A minibinder for replication protein RepB

An arginine on a loop near the start of the target chain marks the binding site on replication protein RepB. It belongs to a positively charged region, next to which several helices present a more hydrophobic surface. The binder is a 63-residue miniprotein with two helices joined by an acidic loop. All structures and changes in binding described here come from computer prediction, with no laboratory measurement.

Target sequence: MEKKRTRNYATVVYPESAPADWIRLLQEQCVPALISPLHDKDLNTDGTPKKEHHHVMILFDGVKTSEQAQEVFSVIGGVGIEPIKCARAYARYLCHLDNPEKAQYDMENVISCSGADYQTMINLVTDKYNAIGEMIEFCLQNGVVSYAQLLLFAKENRNDWFRVLCDNGTVTMVQFLKSHYWEISKYGE

Starting binder: NMYAEALEIAEAMLERHRQELKERFPNGDDDGDEDGMSRDELLENIATLEEVIEDLIFILANQ

Structure prediction before any mutation:
């Protein structure tokens, strides 16, 4: 419990009982945050309407404790606290994007605070897979077998590839290039 | 020189990953952030960058 530390946390805000200016108060915390549309169509298990609420997620720039997140949530009248395991999945949950059985909410009603970007957050994994696929295709089409060559091409010509290489695409691309080099060498006999 | 430039970039990437390891996993415990690399993935990425850097240093030394 106090051993769980993460960068991202969520709470629920009920407008009925929250400070009237709670969104401004959140913006004044200067922590990147995403506020869901008002969930005014959600249902309980028994089919009765749920109390209207907003889901709020905050995105710290470093690892924080639940107590540190609670300090922010207390200011805005947040109820409860949830450490977020997957920020992309939770951001998509703000509008039930992956829950077609639930009430659907319009993504344009998400409020982004303090530099958060909703569209970027919900698409991060897709952009990575696209970039890796494009880099592999580029290397195959152009006979690229050098990681240095790929890295510098990406830096100069494809900043989206470069970000993926700088983050978590390097192992995949290094291993691919080793295999590709071996195949080219074998066929050159 | 392409290899010298790539080496500088790889060294910066390695330092950033080592700092991330220290910040997210100071005691080896999971930080609950599933969007980032897992600890094992981060360690694998670090090891891969170390190999790349060794290869680049060797290439530059033998030019």
């Amino acid at each position: 419990m106090e051993k769980k530390r993460t960068r991202n946390y969520a709470t629920v805000v009920y407008p009925e009982s929250a400070p009237a200016d709670w969104i401004r108060l959140l913006q004044e915390q200067c922590v990147p945050a995403l506020i869901s549309p008002l969930h005014d169509k959600d249902l309980n298990t028994d089919g009765t309407p749920k109390k209207e609420h907003h889901h709020v997620m905050i995105l710290f720039d470093g690892v924080k404790t639940s107590e540190q997140a609670q300090e922010v949530f207390s200011v805005i009248g947040g109820v409860g606290i949830e450490p977020i395991k997957c920020a992309r999945a939770y951001a998509r949950y703000l509008c039930h994007l992956d829950n077609p059985e639930k009430a659907q909410y319009d993504m344009e009603n998400v409020i982004s605070c303090s530099g958060a970007d909703y569209q970027t957050m919900i698409n991060l994994v897709t952009d990575k897979y696209n970039a890796i696929g494009e880099m592999i295709e580029f290397c195959l089409q152009n006979g690229v077998v050098s990681y240095a060559q790929l890295l510098l091409f990406a830096k100069e010509n494809r900043n989206d590839w470069f970000r993926v290489l700088c983050d978590n695409g390097t192992v995949t691309m290094v291993q691919f290039l080793k295999s590709h080099y071996w195949e080219i060498s074998k066929y050159g006999e | 020189n392409m290899y010298a430039e790539a080496l500088e970039i790889a060294e910066a990437m390695l330092e950033r990953h080592r700092q991330e390891l220290k910040e997210r996993f100071p005691n080896g415990d999971d930080d609950g952030d599933e969007d980032g690399m897992s600890r094992d993935e981060l360690l694998e990425n670090i090891a891969t960058l170390e190999e790349v850097i060794e290869d680049l240093i060797f290439i530059l030394a033998n030019q």

In the starting model, the binder's loop pairs Asp33 with that arginine, target Arg7, and runs along target Lys85, Cys86 and Ala87. The binder's first helix rests Ile9 against target Leu151, Lys155 and Phe162, while its second lies across target Thr170, Val171 and Val174. Each variant is made from and compared with the working design, the best one so far.

Under Glu34Lys, the interface is predicted to become neither stronger nor weaker. This binder loop residue keeps its backbone hydrogen bond and its packing with target Lys85, though it loses touch with target Cys86. A bond between backbones needs no particular side chain, which may explain why the charge reversal is tolerated. The change is not kept.

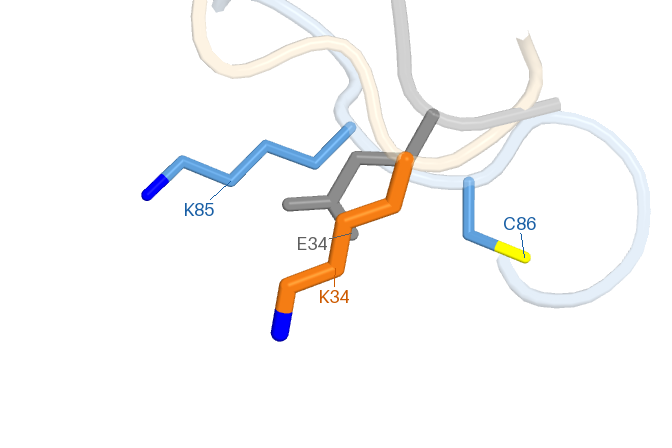
Glu34Lys beside target Lys85 and Cys86, with the old side chain in gray, the new one in orange and target residues in blue. In every panel, a dashed line is a polar contact in that particular model; the text counts only contacts that most of the models share.

Asn27Asp/Asp33Glu makes the binder engage the target better, according to the prediction. Binder Asn27 has no steady partner, whereas Asp27 forms a salt bridge with target Arg5. The longer Glu33 preserves the bridge to target Arg7 and adds a hydrogen bond to target Asn8. Nearby, binder Glu23 and Pro26 come into contact with target Val63. A closer match between acidic and basic groups is a plausible cause, but the credit cannot be divided. Both changes enter the working design.

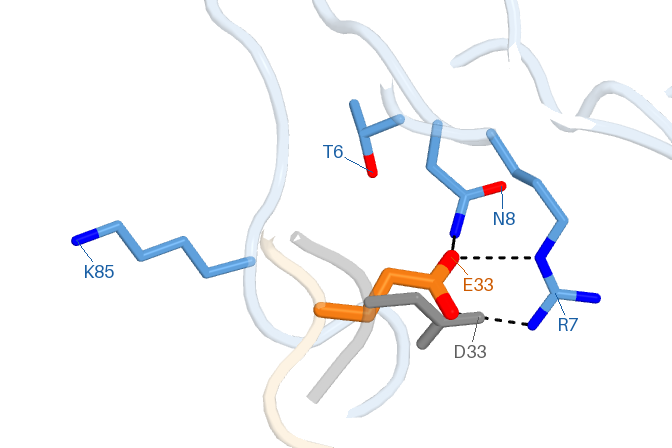
Asp33Glu with target Thr6, Arg7, Asn8 and Lys85.

His17Leu probably makes no difference to binding, as modelled. The histidine, on the binder's first helix, lies against target Asp167, while leucine only grazes that residue and target Cys166. The histidine's packing seems to contribute little, and the working design stays as it is.

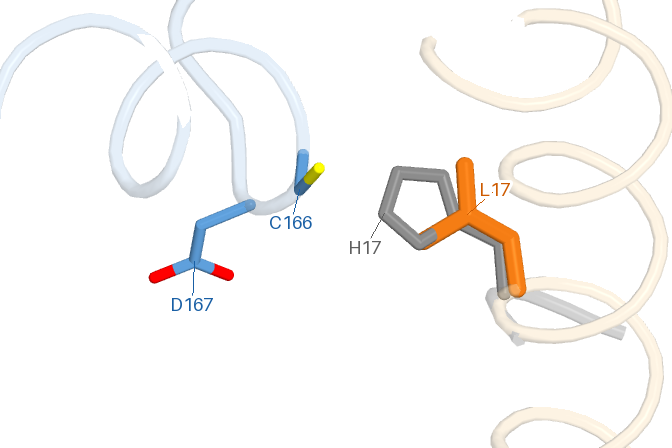
His17Leu near target Cys166 and Asp167.

For the Glu34Arg/Glu44Gln variant, predicted binding is worse. Binder Arg34 retains the backbone bond to target Lys85 but no longer packs against it, and Gln44 touches target Val171 as the glutamate does. Binder Glu23 and Pro26 also let go of target Val63. Removing two acids from a binder facing a basic surface may be costly, although neither change can be blamed alone. Both are discarded.

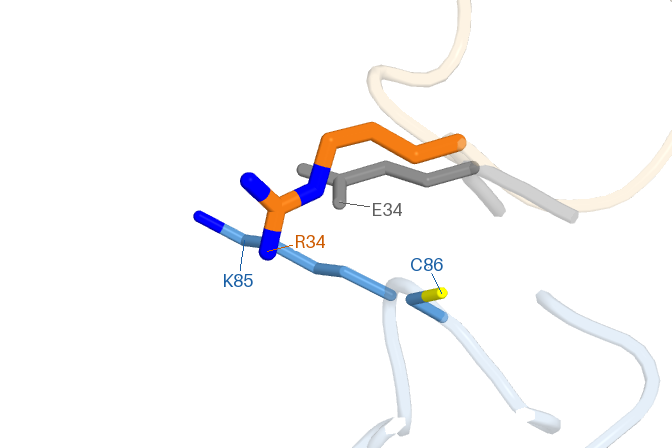
Glu34Arg beside target Lys85 and Cys86.

Computed against the working design, Asn45Glu comes out positive for binding. The asparagine, on the binder's second helix, packs only against target Val171. Glutamate reaches target Asn168, Thr170 and Val171 and hydrogen-bonds to the backbone of the last two. These lie at the start of a target helix, where amide groups lack their usual helical partners and carry partial positive charge. A carboxylate suits such a site, which likely accounts for the gain. Glu45 is carried forward.

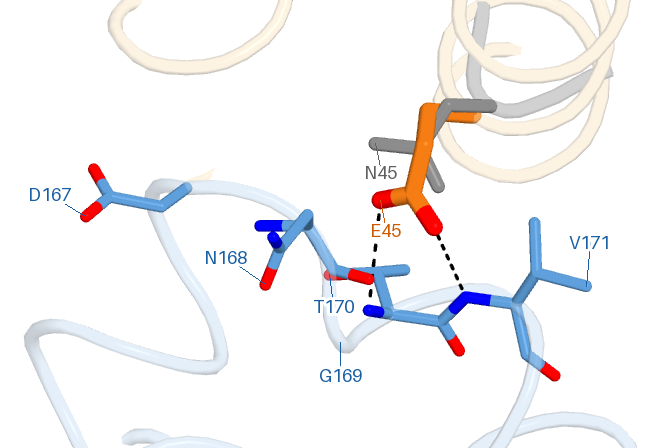
Asn45Glu with the target segment from Asp167 to Val171.

With Arg18Lys, the binder's predicted hold on the target is unchanged. Neither side chain makes a lasting target contact from this position on the first helix, and the charge is conserved. Arg18 stays.

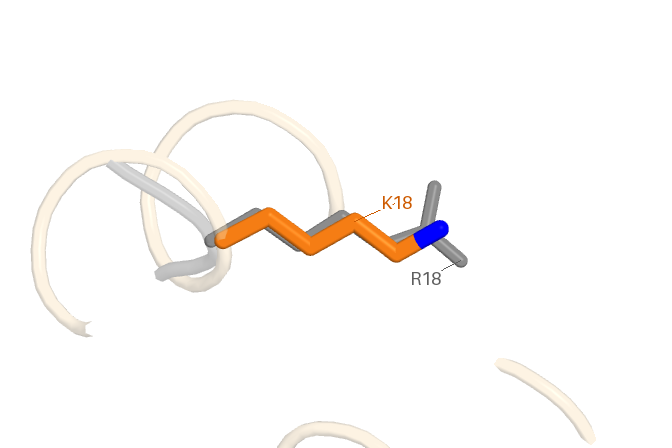
Arg18Lys, with no target residue near enough to be drawn.

Under His17Lys, the modelled interface is about as strong as before. In the current working design, binder His17 hydrogen-bonds to the backbone of target Cys166 and leans on target Asp167. Lysine bonds to the backbone of both, but the salt bridge between binder Glu5 and target Lys155 disappears. Gains and losses may offset each other, and the histidine is retained.

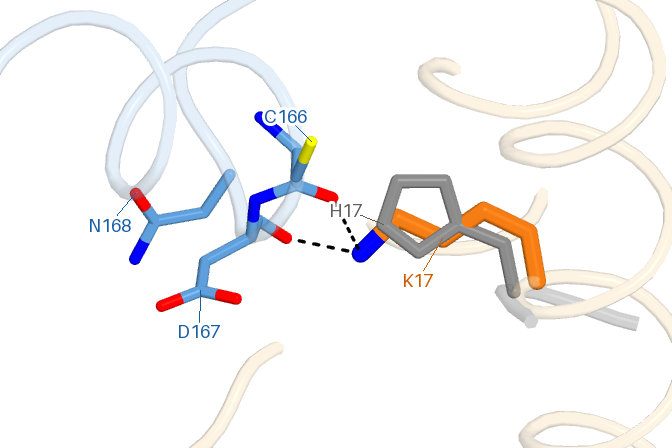
His17Lys near target Cys166, Asp167 and Asn168.

Glu34Asp is expected to make the design bind no differently. The shorter acid gives up the backbone bond to target Lys85 and only brushes that residue. Even this bond therefore appears dispensable. The working design keeps Glu34.

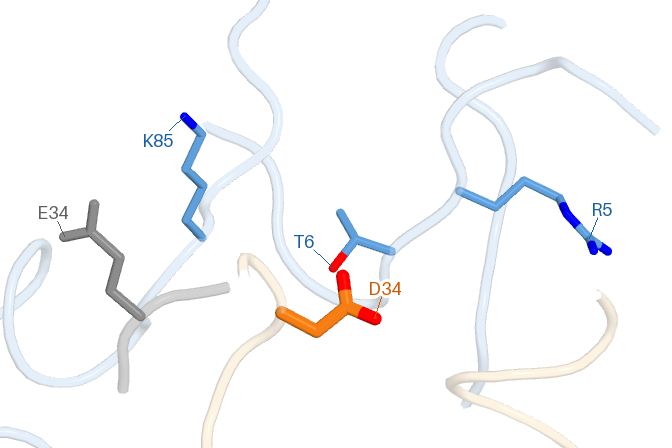
Glu34Asp near target Arg5, Thr6 and Lys85, with the old binder laid onto the new pose.

Glu23Lys/Asp35Ser probably leaves binding where it is, by the prediction. At the end of the binder's first helix, Lys23 trades a backbone bond with target Val63 for packing and a salt bridge with target Asp61. In the loop, Ser35 keeps the aspartate's hydrogen bond to the backbone of target Ala87 but loses the one to target Arg88. Binder Asp31 meanwhile replaces Glu33 as the partner of target Arg7. The contacts seem to rearrange without net benefit, and neither change is adopted.

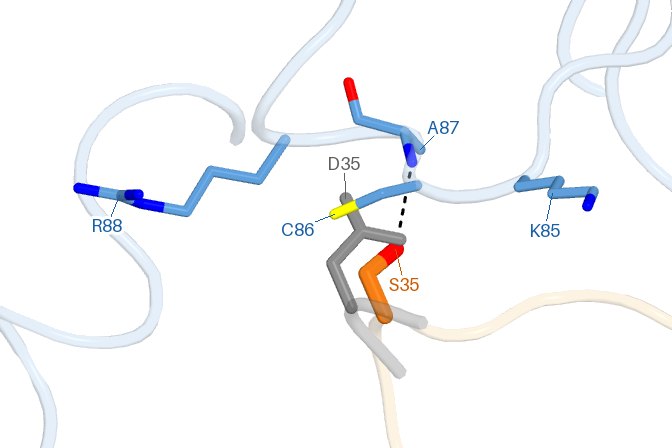
Asp35Ser with target Lys85, Cys86, Ala87 and Arg88.

For the Met13Ser/Val52Phe variant, computed binding is much the same. On the binder's first helix, serine scarcely reaches target Cys166, against which methionine packs. On the second, phenylalanine keeps the valine's contact with target Tyr147 and extends to target Ala148. Packing lost in one place may be repaid in the other, or both effects may be small. The pair is set aside.

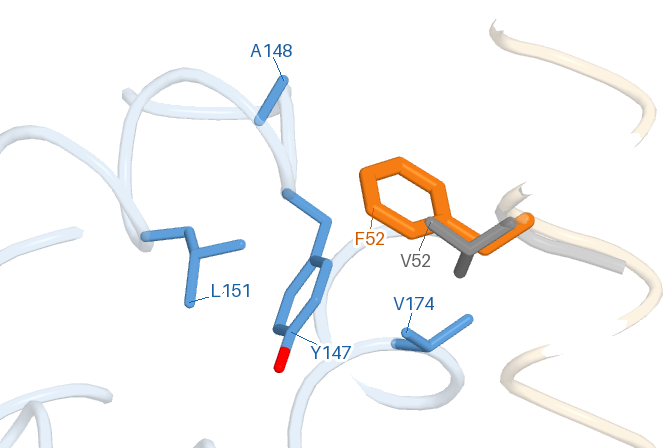
Val52Phe among target Tyr147, Ala148, Leu151 and Val174.

Compared with the working design, Leu56Val gives a flat result for predicted binding. The leucine, late in the binder's second helix, only skims target Ala148, and valine has no steady contact. There is apparently little to lose here, and Leu56 remains.

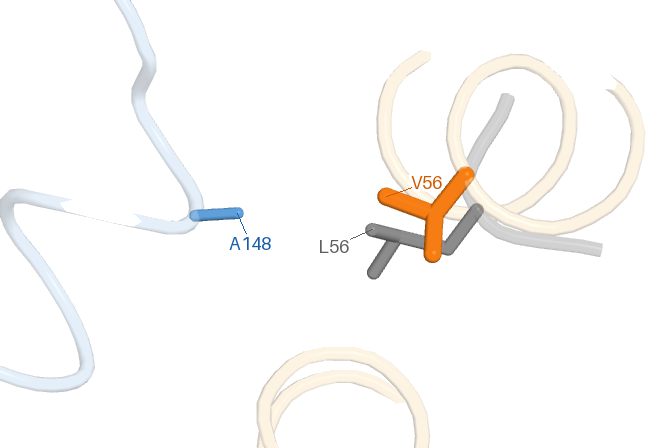
Leu56Val near target Ala148.

With Glu51Ile, the binder's modelled grip neither tightens nor loosens. The glutamate on the second helix forms a salt bridge with target Lys178, and isoleucine puts no contact in its place. Salt bridges open to water often contribute little, which may be the case here. The change is not taken up.

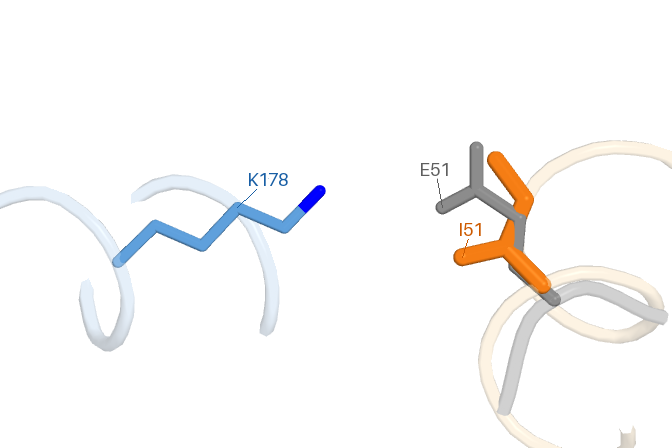
Glu51Ile near target Lys178.

Under Glu33Asp/Asp40Ala, the interface is expected to keep its strength. Binder Asp33 still forms the salt bridge with target Arg7, without the glutamate's packing, and binder position 40 has no steady contact in either form. This hints that Asp27 matters more in the earlier paired gain, although no variant tests it alone. The working design is unaltered.

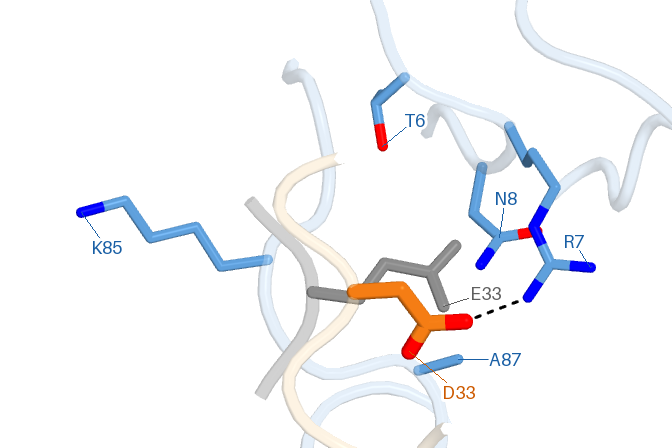
Glu33Asp with target Thr6, Arg7, Asn8, Lys85 and Ala87.

Met2Trp/Glu51Trp makes the design bind no better and no worse in the prediction. At the start of the binder's first helix, Trp2 keeps the methionine's contact with target Leu152 but loses target Gln149. Binder Trp51 replaces the salt bridge with packing against target Val174 and Lys178. Extra bulk brings no evident advantage, and both changes are dropped.

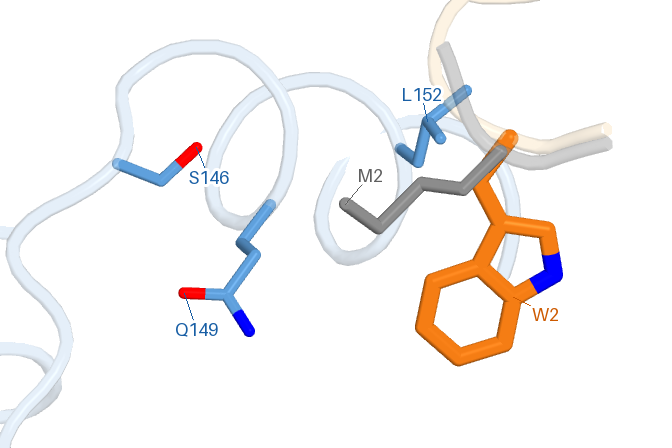
Met2Trp beside target Ser146, Gln149 and Leu152.

Met2Ile/Glu34Phe probably has no effect on binding, as computed. Binder Ile2 likewise holds target Leu152 and loses Gln149. Phe34 leaves target Lys85 for target Thr6, and binder Asp35 takes over the backbone bond to Lys85. The loop seems able to shift to accommodate a new side chain. Neither change is kept.

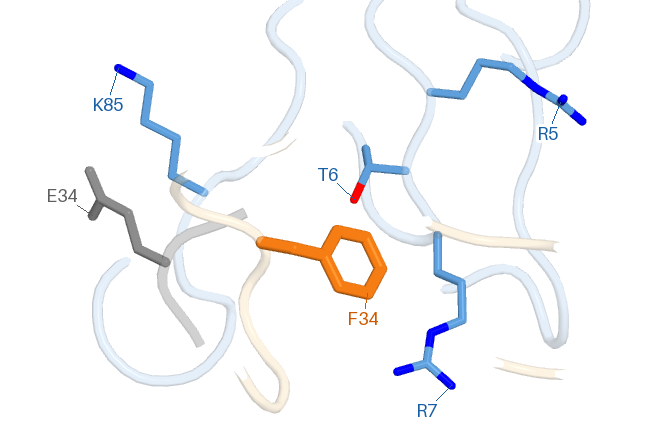
Glu34Phe near target Arg5, Thr6, Arg7 and Lys85, with the old binder laid onto the new pose.

For the Glu23Asp variant, predicted binding is better. Binder Asp23 preserves the backbone bond to target Val63 and now packs against target Asp61. The contacts do not readily explain the gain, since two acids would ordinarily repel, and Lys23 also reaches Asp61 in a paired variant that shows no benefit. Asp23 joins the working design.

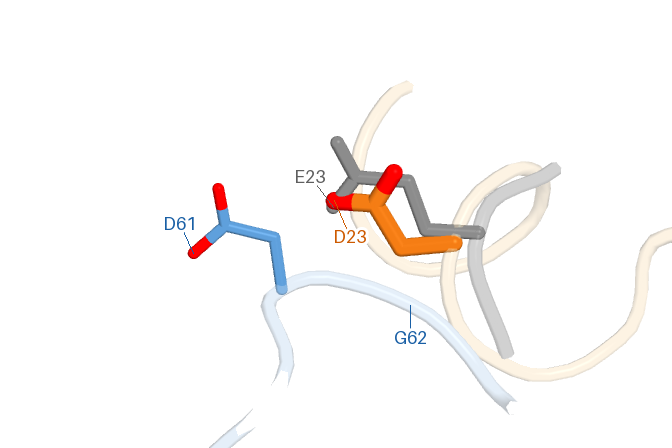
Glu23Asp beside target Asp61 and Gly62.

Computed against that design, Arg16Glu comes out negative for binding. The arginine, on the binder's first helix, hydrogen-bonds to the backbone of target Cys166 and forms a salt bridge with target Asp167. Glutamate makes no steady contact. The likely reason is that it cannot donate a hydrogen bond to a carbonyl and brings negative charge toward an acid. Arg16 is retained.

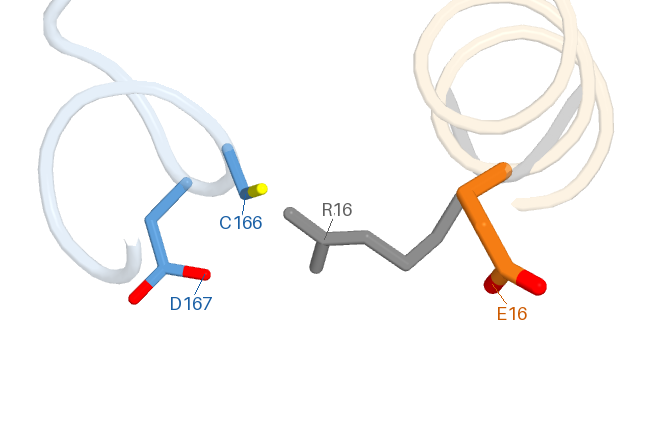
Arg16Glu near target Cys166 and Asp167.

The best design overall carries Glu23Asp/Asn27Asp/Asp33Glu/Asn45Glu. It is predicted to bind far better than the starting binder, and its interface is modelled with confidence.

Final binder: NMYAEALEIAEAMLERHRQELKDRFPDGDDDGEEDGMSRDELLEEIATLEEVIEDLIFILANQ

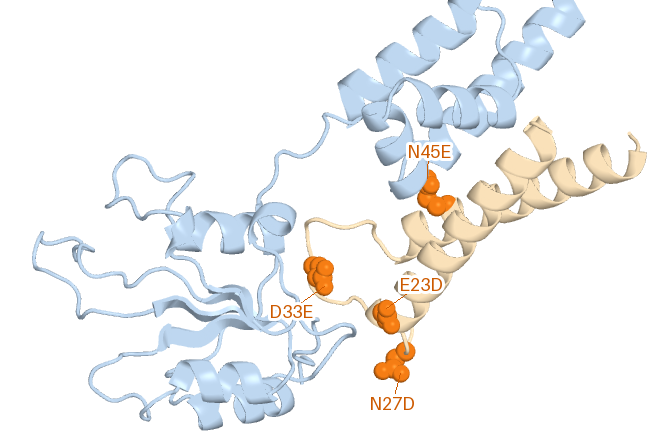
The final complex, with the target in pale blue, the binder in pale orange and side chains that differ from the start as orange spheres.

The predictions favor a binder with carefully placed charges. They call for glutamate at binder position 45 to meet the backbone of target Thr170 and Val171, the shorter acid at 23 beside target Asp61 and Val63, and acids at 27 and 33, supported as a pair, facing target Arg5 and Arg7. Position 16 needs the opposite chemistry, an arginine for target Cys166 and Asp167.

Binder Ile9, Met13, Thr48, Leu49 and Val52 supply the modelled packing against the target's helices, though most of them go untested. Larger aromatic side chains at binder positions 2, 51 and 52 show no predicted benefit in the combinations tried, and positions 17, 18, 51 and 56 tolerate their substitutions, as 34 usually does. The changes to avoid are an acid at position 16 and the combination of Arg34 with Gln44.